# Reading a nanobody interface through its variants

The target is a cytoplasmic protein from Betaproteobacteria, or possibly one domain of it: MNKYRLQIWQYDRLWGSFESEGPQAKFAIQDMHHRLPAEQGFQFKLFIARDEKRIIESGPAGIRLLAAEVLYEEMAWPLLIHQPA

The starting binder is a nanobody (VHH) of 114 residues: QVQLVESGGGLVQAEGSLRLSCLVSGDIKNIFSLGWYRQAPGKQREFVARISVFDNTKYADSVRGRFTISKDNSKKTLYLQMGSLQPEDTAVYYCRLDSFRVYWGQGTQVTVSS

Folding the sequences together gives this model.
């Protein structure tokens, strides 16, 4: 199952994001888009998780993990159908 | 630069069929849905059909069972197959793309004679 991030904007200002995965993720994303109409200024960016990047810090006490960053890609048209492995 | 260009409209007898096309051009990301709306003279523009980014379809009750929305991703084209056309279907039909911005086509006239 893919992991999605939905950014929600209103009048070109970012409200925040909604992350979803699992069997209901697609329905949840579509429901959010339906309930927040463009006619009221709502705008969305949809991303799909493709990879993960780890950020480390090297210091006197050794190496520590600062963050694990999920690498999201914007969905484009034609809709990105995952390339066959 | 995003453009939507409708085609396939025309004059058709009642009970006839037409297929509308909407060619999408430009580099577009974050597509949530592609759809068809229509506007009859003196009326507000109304929803006809849409297909979501996840390929789910929705239809207005007035066209369910008679119209079929589809797309061809390789051709960047949205279709509306219209069957069992009635004079009440007479309208300008507009293609709509919902991305970060909403885009509309220029429209194509469909006229159904009795």
């Amino acid at each position: 199952m893919n992991k999605y991030r939905l950014q929600i904007w209103q009048y070109d200002r970012l409200w925040g994001s909604f992350e979803s995965e699992g069997p209901q993720a697609k329905f949840a994303i579509q429901d959010m888009h339906h309930r927040l109409p463009a006619e009221q200024g709502f705008q969305f960016k949809l991303f799909i998780a493709r990879d993960e990047k780890r950020i480390i810090e090297s210091g006197p006490a050794g190496i520590r993990l600062l963050a694990a960053e999920v690498l999201y890609e914007e969905m484009a048209w034609p809709l990105l159908i995952h390339q066959p492995a | 630069q995003v453009q939507l260009v409708e085609s396939g409209g025309g004059l058709v007898q009642a009970e006839g069929s037409l297929r509308l096309s909407c060619l999408v051009s430009g580099d577009i990301k974050n597509i949530f849905s592609l759809g068809w709306y229509r506007q009859a003279p003196g009326k507000q523009r109304e929803f006809v059909a849409r297909i979501s980014v996840f390929d789910n379809t929705k239809y207005a009750d007035s066209v369910r069972g008679r119209f079929t929305i589809s797309k061809d991703n390789s051709k960047k084209t949205l279709y509306l197959q219209m069957g069992s056309l009635q004079p009440e279907d007479t309208a300008v039909y507009y293609c709509r793309l919902d991305s970060f911005r909403v885009y509309w086509g220029q429209g194509t006239q469909v006229t159904v004679s009795s």

The site includes a helical stretch of the target (K26, I29, Q30, H33), strand residues (Y4, L6, W9, Q43 to L46, E74) and loop residues (D12, E39, M75 to P78). The binder's CDR1 lies along the strands and the W77 loop, with framework residues also touching W77. CDR2 faces the helix, and CDR3 reaches toward W9, H33, D12 and E39.

Residues are numbered sequentially along each chain, without an antibody numbering scheme. All structures and changes in binding here come from computation, not experiment. Each variant is built on and compared with the reference, the best design so far.

## 1. I31V

Shortening the binder's I31 to valine leaves predicted binding about the same. This CDR1 isoleucine rests against the target's W77, whereas valine, one carbon smaller, only grazes it. The extra contact seems to be worth little, and the starting design remains the reference.

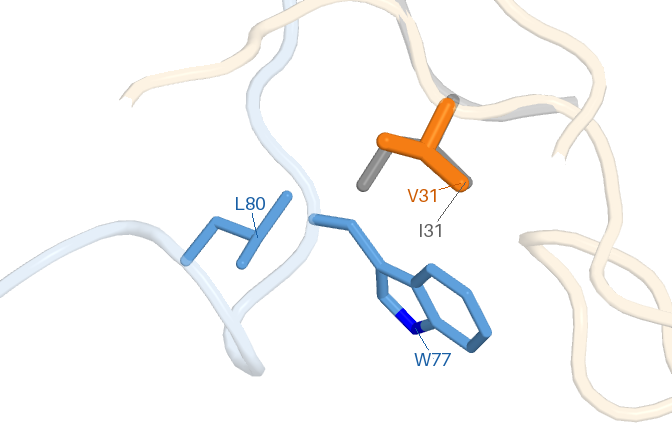
I31V beside target W77 and L80, with the old side chain in gray, the new one in orange and target residues in blue. In every panel, a dashed line is a polar contact in that particular model; the text counts only contacts that most of the models share.

## 2. V53I

V53I, in CDR2, is expected neither to help nor to hurt. The valine only skims target L46, M75 and L79, while the longer isoleucine settles against L46, M75 and W77. However, the binder's N30 loses its backbone hydrogen bond with target M75, which may offset the added packing. The change is not kept.

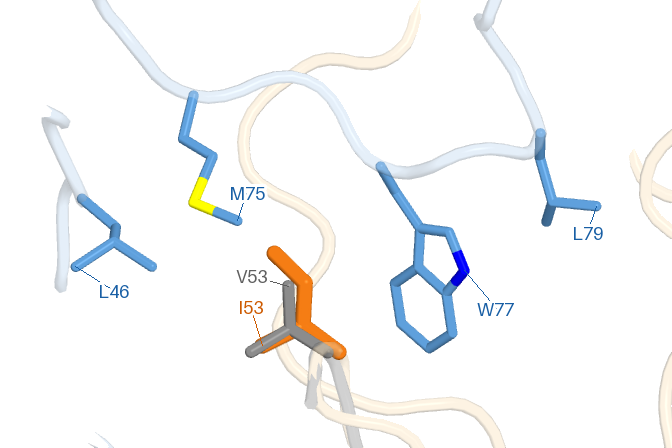
V53I with target L46, M75, W77 and L79.

## 3. N30G

With N30G, predicted binding holds steady. The CDR1 asparagine lies against target K45 and E74 and forms hydrogen bonds with E74 and the backbones of L46 and M75. Glycine retains only the backbone-to-backbone bond with M75. Asparagine's other contacts apparently bring little net benefit, perhaps because polar groups must give up water to make them. The reference stands.

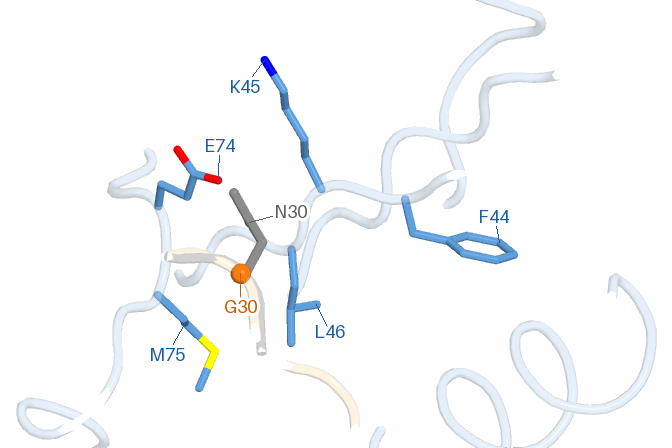
N30G with target F44, K45, L46, E74 and M75.

## 4. N56L

Replacing N56 in CDR2 with leucine makes no real difference to predicted binding. A hydrogen bond to target Q30 gives way to packing against F27 and Q30, and the binder's F54 trades contact with Q30 for L46. Polar and nonpolar contacts seem to serve equally well here, and N56 stays.

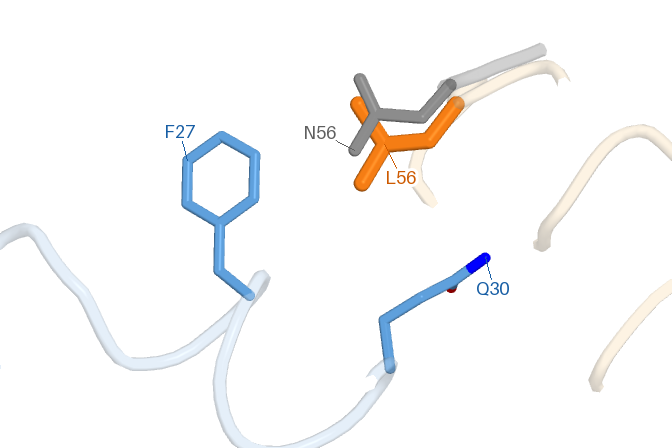
N56L with target F27 and Q30.

## 5. I28T/I31V/V53I

Predicted binding is stronger with I28T/I31V/V53I. In CDR1, I28 makes a backbone-to-backbone hydrogen bond with target W77. Threonine keeps it, adds another bond to the W77 backbone and packs against the residue. V31 also rests on W77, while I53 only brushes target M75, A76 and W77. Elsewhere, the binder's K76 gains contact with target P78, F32 loses target K45 and F54 loses target I29.

Threonine is branched like isoleucine but carries a hydroxyl, which suits a spot beside exposed backbone. It is a tempting explanation, since the other two changes are neutral alone, but I28T is not tested separately and the credit belongs to the combination. All three changes enter the reference.

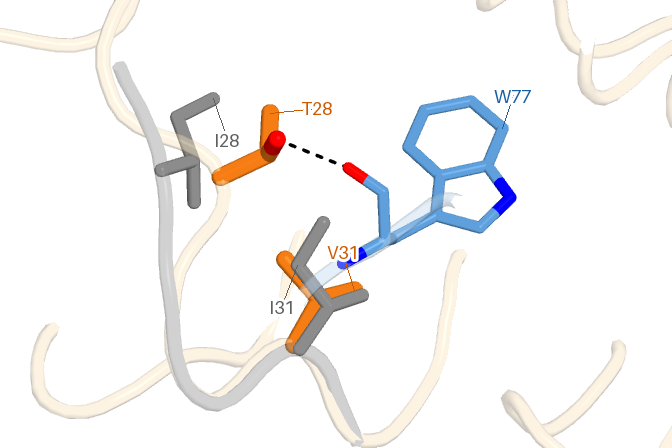
I28T and I31V around target W77.

## 6. F32T/D98N/F100H

F32T/D98N/F100H is expected to hurt badly, and no reliable bound structure emerges. In the reference, F32 of CDR1 sits among target L6, H33, F44 and L46. In CDR3, D98 touches H33, and F100 lies against W9, Q43 and K45. Swapping both phenyl rings for smaller, more polar groups plausibly strips away hydrophobic packing, but a charge is removed too, and no single change can be blamed. None is kept.

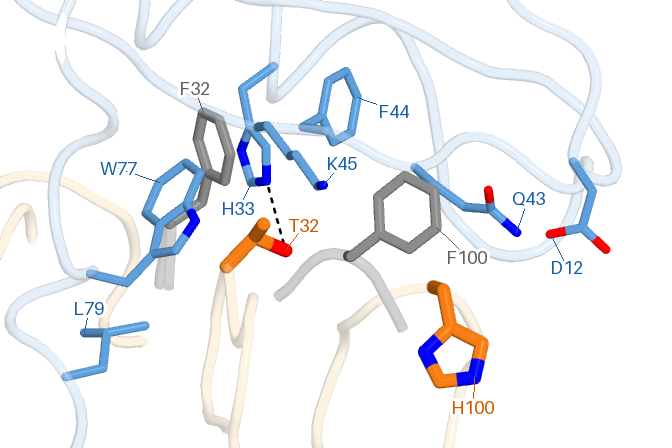
F32T and F100H with target D12, H33, Q43, F44, K45, W77 and L79.

## 7. N30S

N30S makes predicted binding stronger. Serine reproduces asparagine's contacts: packing against target K45 and E74, and hydrogen bonds with E74 and the backbones of L46 and M75. The binder's S52 loses some packing on target Q30, so the contacts alone do not explain the gain. Serine may make the same bonds with less crowding, whereas glycine gives most of them up. S30 joins the reference.

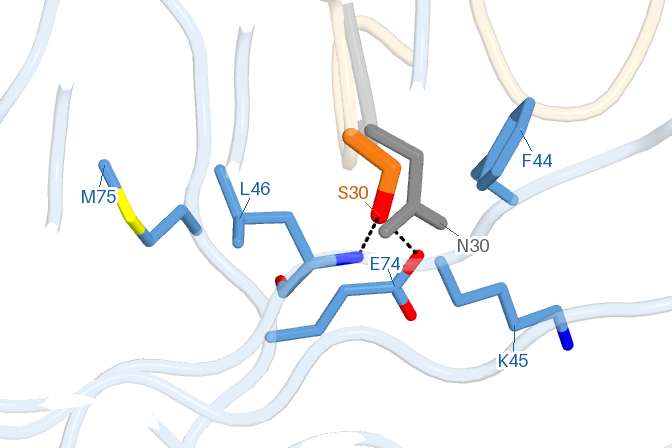
N30S with target F44, K45, L46, E74 and M75.

## 8. R101G

Predicted binding is weaker when R101 in CDR3 becomes glycine. The arginine forms a salt bridge with target D12, and glycine has no lasting contact with the target. Losing the charge pair is the simplest explanation, though a more flexible loop could contribute. R101 stays.

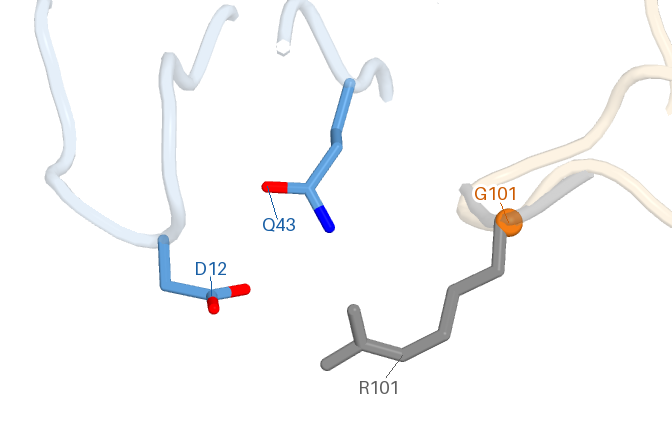
R101G with target D12 and Q43.

## 9. R101P

Proline at the same position, R101P, is expected to hurt a great deal. The salt bridge to target D12 disappears, and proline makes only glancing contact with Q43. New packing of the binder's I53 on target W77, and of F100 on target F44, does not compensate. Proline restricts the backbone and lacks an amide hydrogen, which may be why it costs more than glycine. The reference is unchanged.

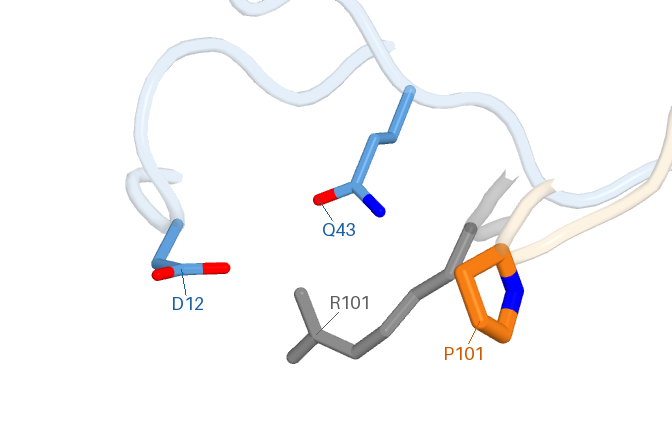
R101P with target D12 and Q43.

## 10. N56E

N56E leaves predicted binding essentially where it is. Glutamate preserves the hydrogen bond to target Q30 and adds some packing against it. With asparagine, leucine and glutamate all faring alike, this CDR2 position appears permissive. The reference keeps N56.

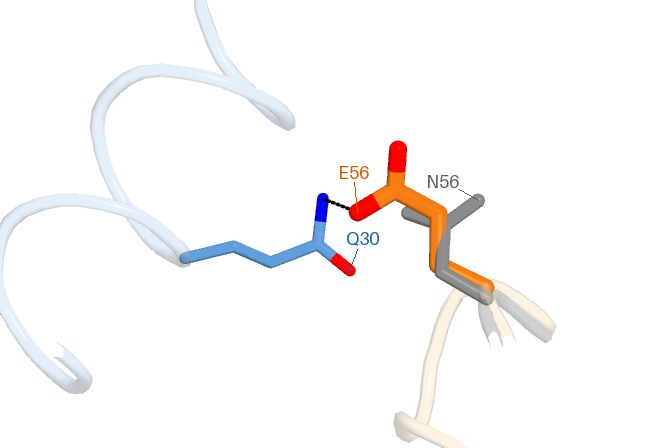
N56E beside target Q30.

## 11. I53V

Returning to the original valine with I53V has no appreciable effect on predicted binding. Either side chain just skims target M75. The binder's F32 loses contact with target I29, and D98 with target H33, at no evident cost. Isoleucine thus seems unnecessary for the earlier gain, but it stays because valine offers no advantage.

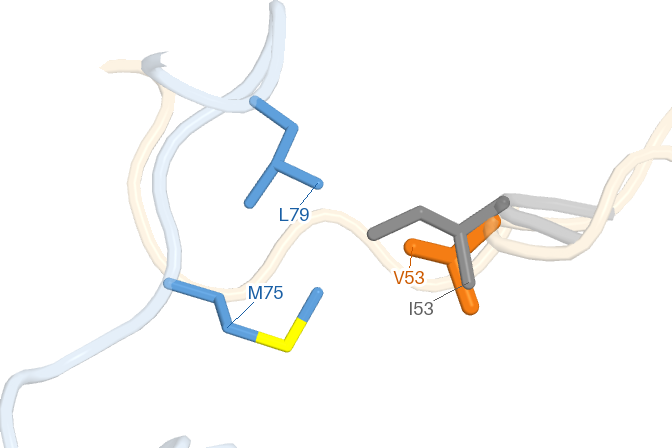
I53V with target M75 and L79.

## 12. R101V

With R101V, predicted binding is far weaker, and the variant cannot be placed on the target with confidence. Valine cannot replace arginine's salt bridge to target D12. All three substitutions here remove that charge and all hurt, which supports its importance. The heavier penalties for valine and proline suggest that the loop also dislikes side chains that constrain its backbone. R101 is retained.

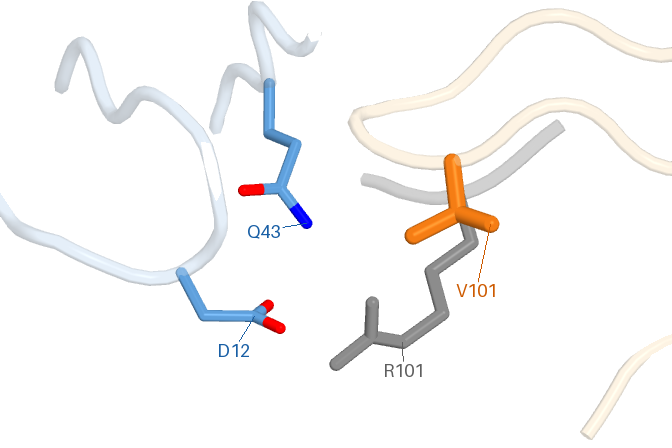
R101V, overlaid on the reference pose, with target D12 and Q43.

## 13. F54E

F54E is expected to hurt severely, and it yields no dependable model of the complex. In the reference, this CDR2 phenylalanine lies against target Y4, K26 and Q30. Lysine and glutamine have polar tips, but their carbon stems, together with a tyrosine ring, offer a good surface for a phenyl group. Glutamate probably cannot replace that packing, even with the positive K26 nearby. F54 stays.

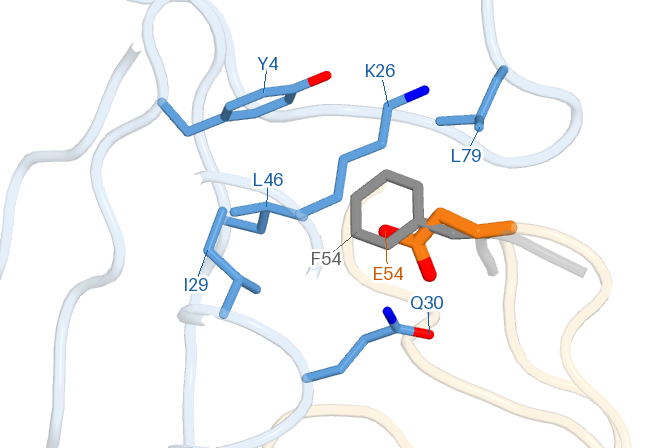
F54E, overlaid on the reference pose, with target Y4, K26, I29, Q30, L46 and L79.

## 14. T28W

Tryptophan in place of the binder's T28 makes predicted binding much weaker, with no trustworthy bound arrangement. Threonine fits against target W77 and hydrogen-bonds to its backbone. T28W removes the hydroxyl and adds a large double ring. Since the starting design binds in the model with isoleucine here, bulk is a likelier problem than the missing hydroxyl alone. The change is dropped.

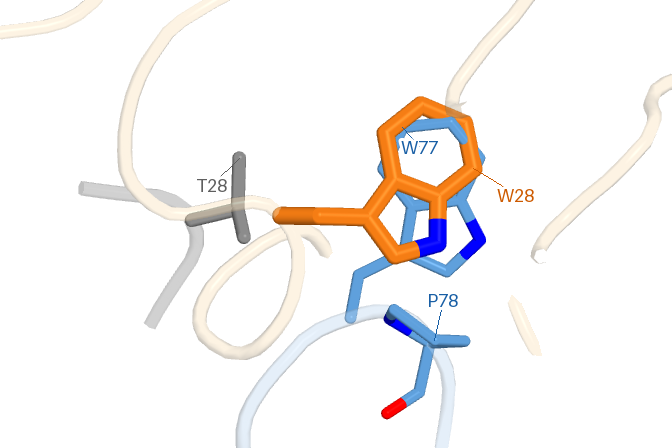
T28W, overlaid on the reference pose, with target W77 and P78.

## 15. L34I

Predicted binding is much the same with L34I. Both isomers pack against target W77 from CDR1. The binder's I53 gains contact with target L46, while F32, S52 and D98 lose contacts with target I29, Q30 and H33, respectively. Either aliphatic shape seems adequate beside the tryptophan, and L34 stays.

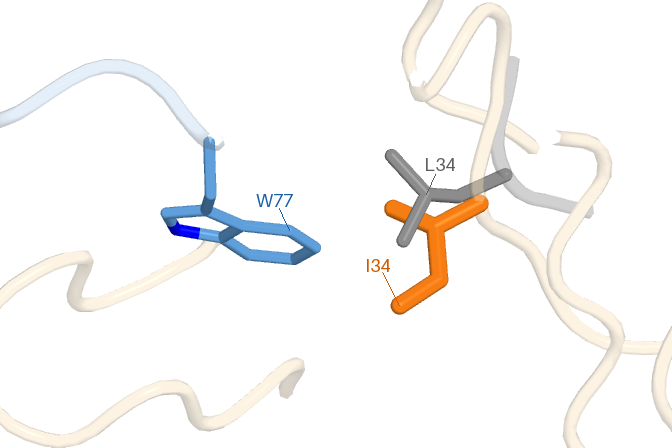
L34I beside target W77.

## 16. F54K

F54K is expected to hurt greatly, and its position on the target is left unresolved. Lysine removes the ring that rests on target Y4, K26 and Q30, and may also be repelled by K26. Because both a negative and a positive replacement fare so poorly, the shared loss of a broad hydrophobic side chain is the better explanation. The reference keeps F54.

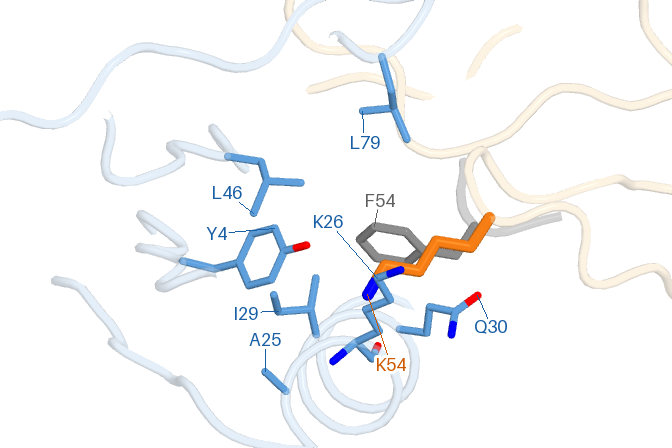
F54K, overlaid on the reference pose, with target Y4, A25, K26, I29, Q30, L46 and L79.

## 17. F32L

F32L, in CDR1, gives stronger predicted binding. Leucine keeps phenylalanine's packing against target L6, H33, F44 and L46, giving up only I29. The binder's S30, S52 and I53 gain packing on target L46, Q30 and W77, respectively, although N56 loses its hydrogen bond to Q30. A smaller side chain that is still hydrophobic may let the neighboring residues settle closer. This pocket evidently does not need an aromatic ring, and L32 enters the reference.

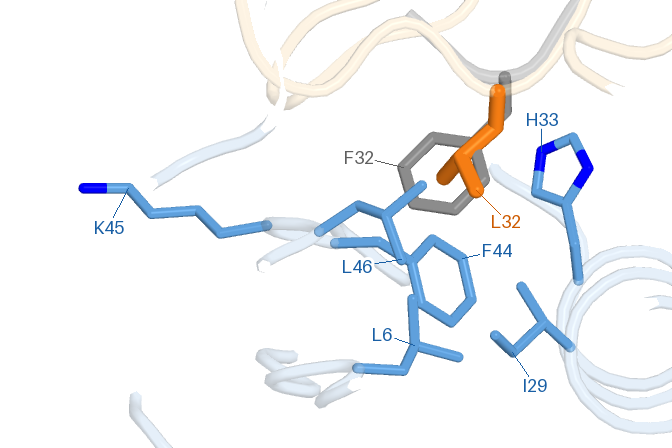
F32L with target L6, I29, H33, F44, K45 and L46.

## 18. S30R

Predicted binding is far weaker with S30R, in CDR1. Arginine forms a salt bridge with target E74, but brings its positive charge close to target K45 and loses serine's hydrogen bonds with the L46 and M75 backbones. The binder's V24 and K76 also lose contact with target W77, and K29 with target E74.

New contacts from the binder's R50, I53 and F54 to target H34, M75 and L46, respectively, do not make up for this. Glycine, asparagine and serine all fit here, so arginine's size and charge probably disturb the seating of the loop. S30 stays.

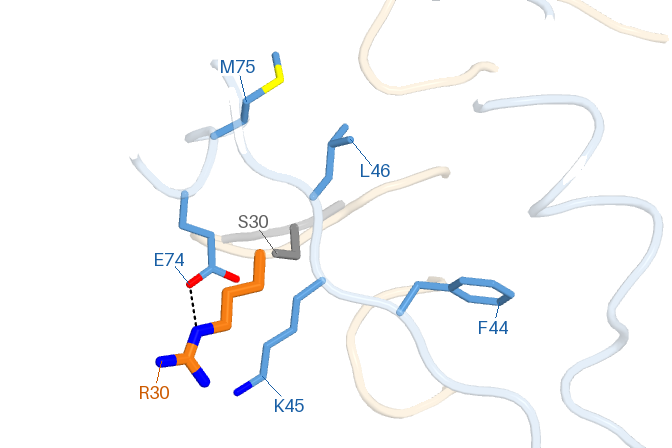
S30R with target F44, K45, L46, E74 and M75.

## What this target wants from a binder

The best design overall is variant 17, which carries I28T/N30S/I31V/F32L/V53I. Its predicted binding is far stronger than that of the starting design, and its interface is modelled with confidence.

Its sequence is: QVQLVESGGGLVQAEGSLRLSCLVSGDTKSVLSLGWYRQAPGKQREFVARISIFDNTKYADSVRGRFTISKDNSKKTLYLQMGSLQPEDTAVYYCRLDSFRVYWGQGTQVTVSS

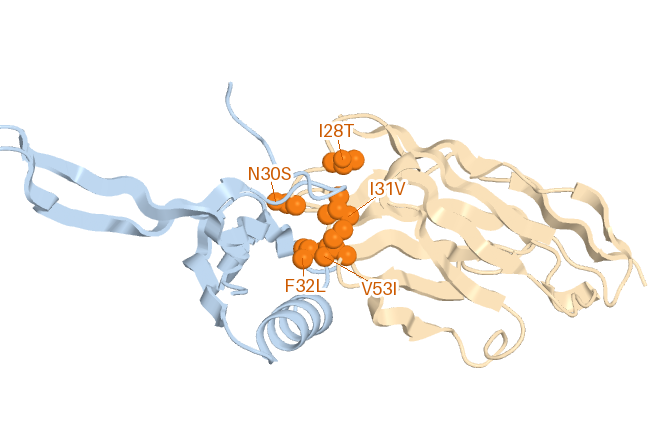
The whole final complex, with the target in pale blue, the binder in pale orange and side chains that differ from the start as orange spheres.

The predictions favor a compact CDR1 that fits closely against the target's backbone. At binder position 28, threonine suits the backbone of target W77, though its benefit is seen only in combination. At position 30, the preference is for a small hydrogen-bonding side chain beside target K45, L46 and E74, with serine the best tested. Position 32 favors a hydrophobic group for the pocket formed by target L6, H33, F44 and L46, and leucine does better than phenylalanine.

Target W77 is surrounded by the binder's T28, V31, L34 and I53 and by framework residues V24, K71, N73 and K76. Modest aliphatic swaps at positions 31, 34 and 53 matter little on their own, and position 56 accepts varied chemistry.

Beyond CDR1, the predictions favor keeping the binder's F54 against target Y4, K26, I29 and Q30, and R101 paired with target D12. The binder's R96, D98 and F100 contact target E39, H33 and W9, respectively, but their individual value is untested. The changes to avoid are a bulky ring at 28, arginine at 30, a charge in place of the ring at 54, loss of the arginine at 101, and making 32 and 100 polar together while neutralizing 98.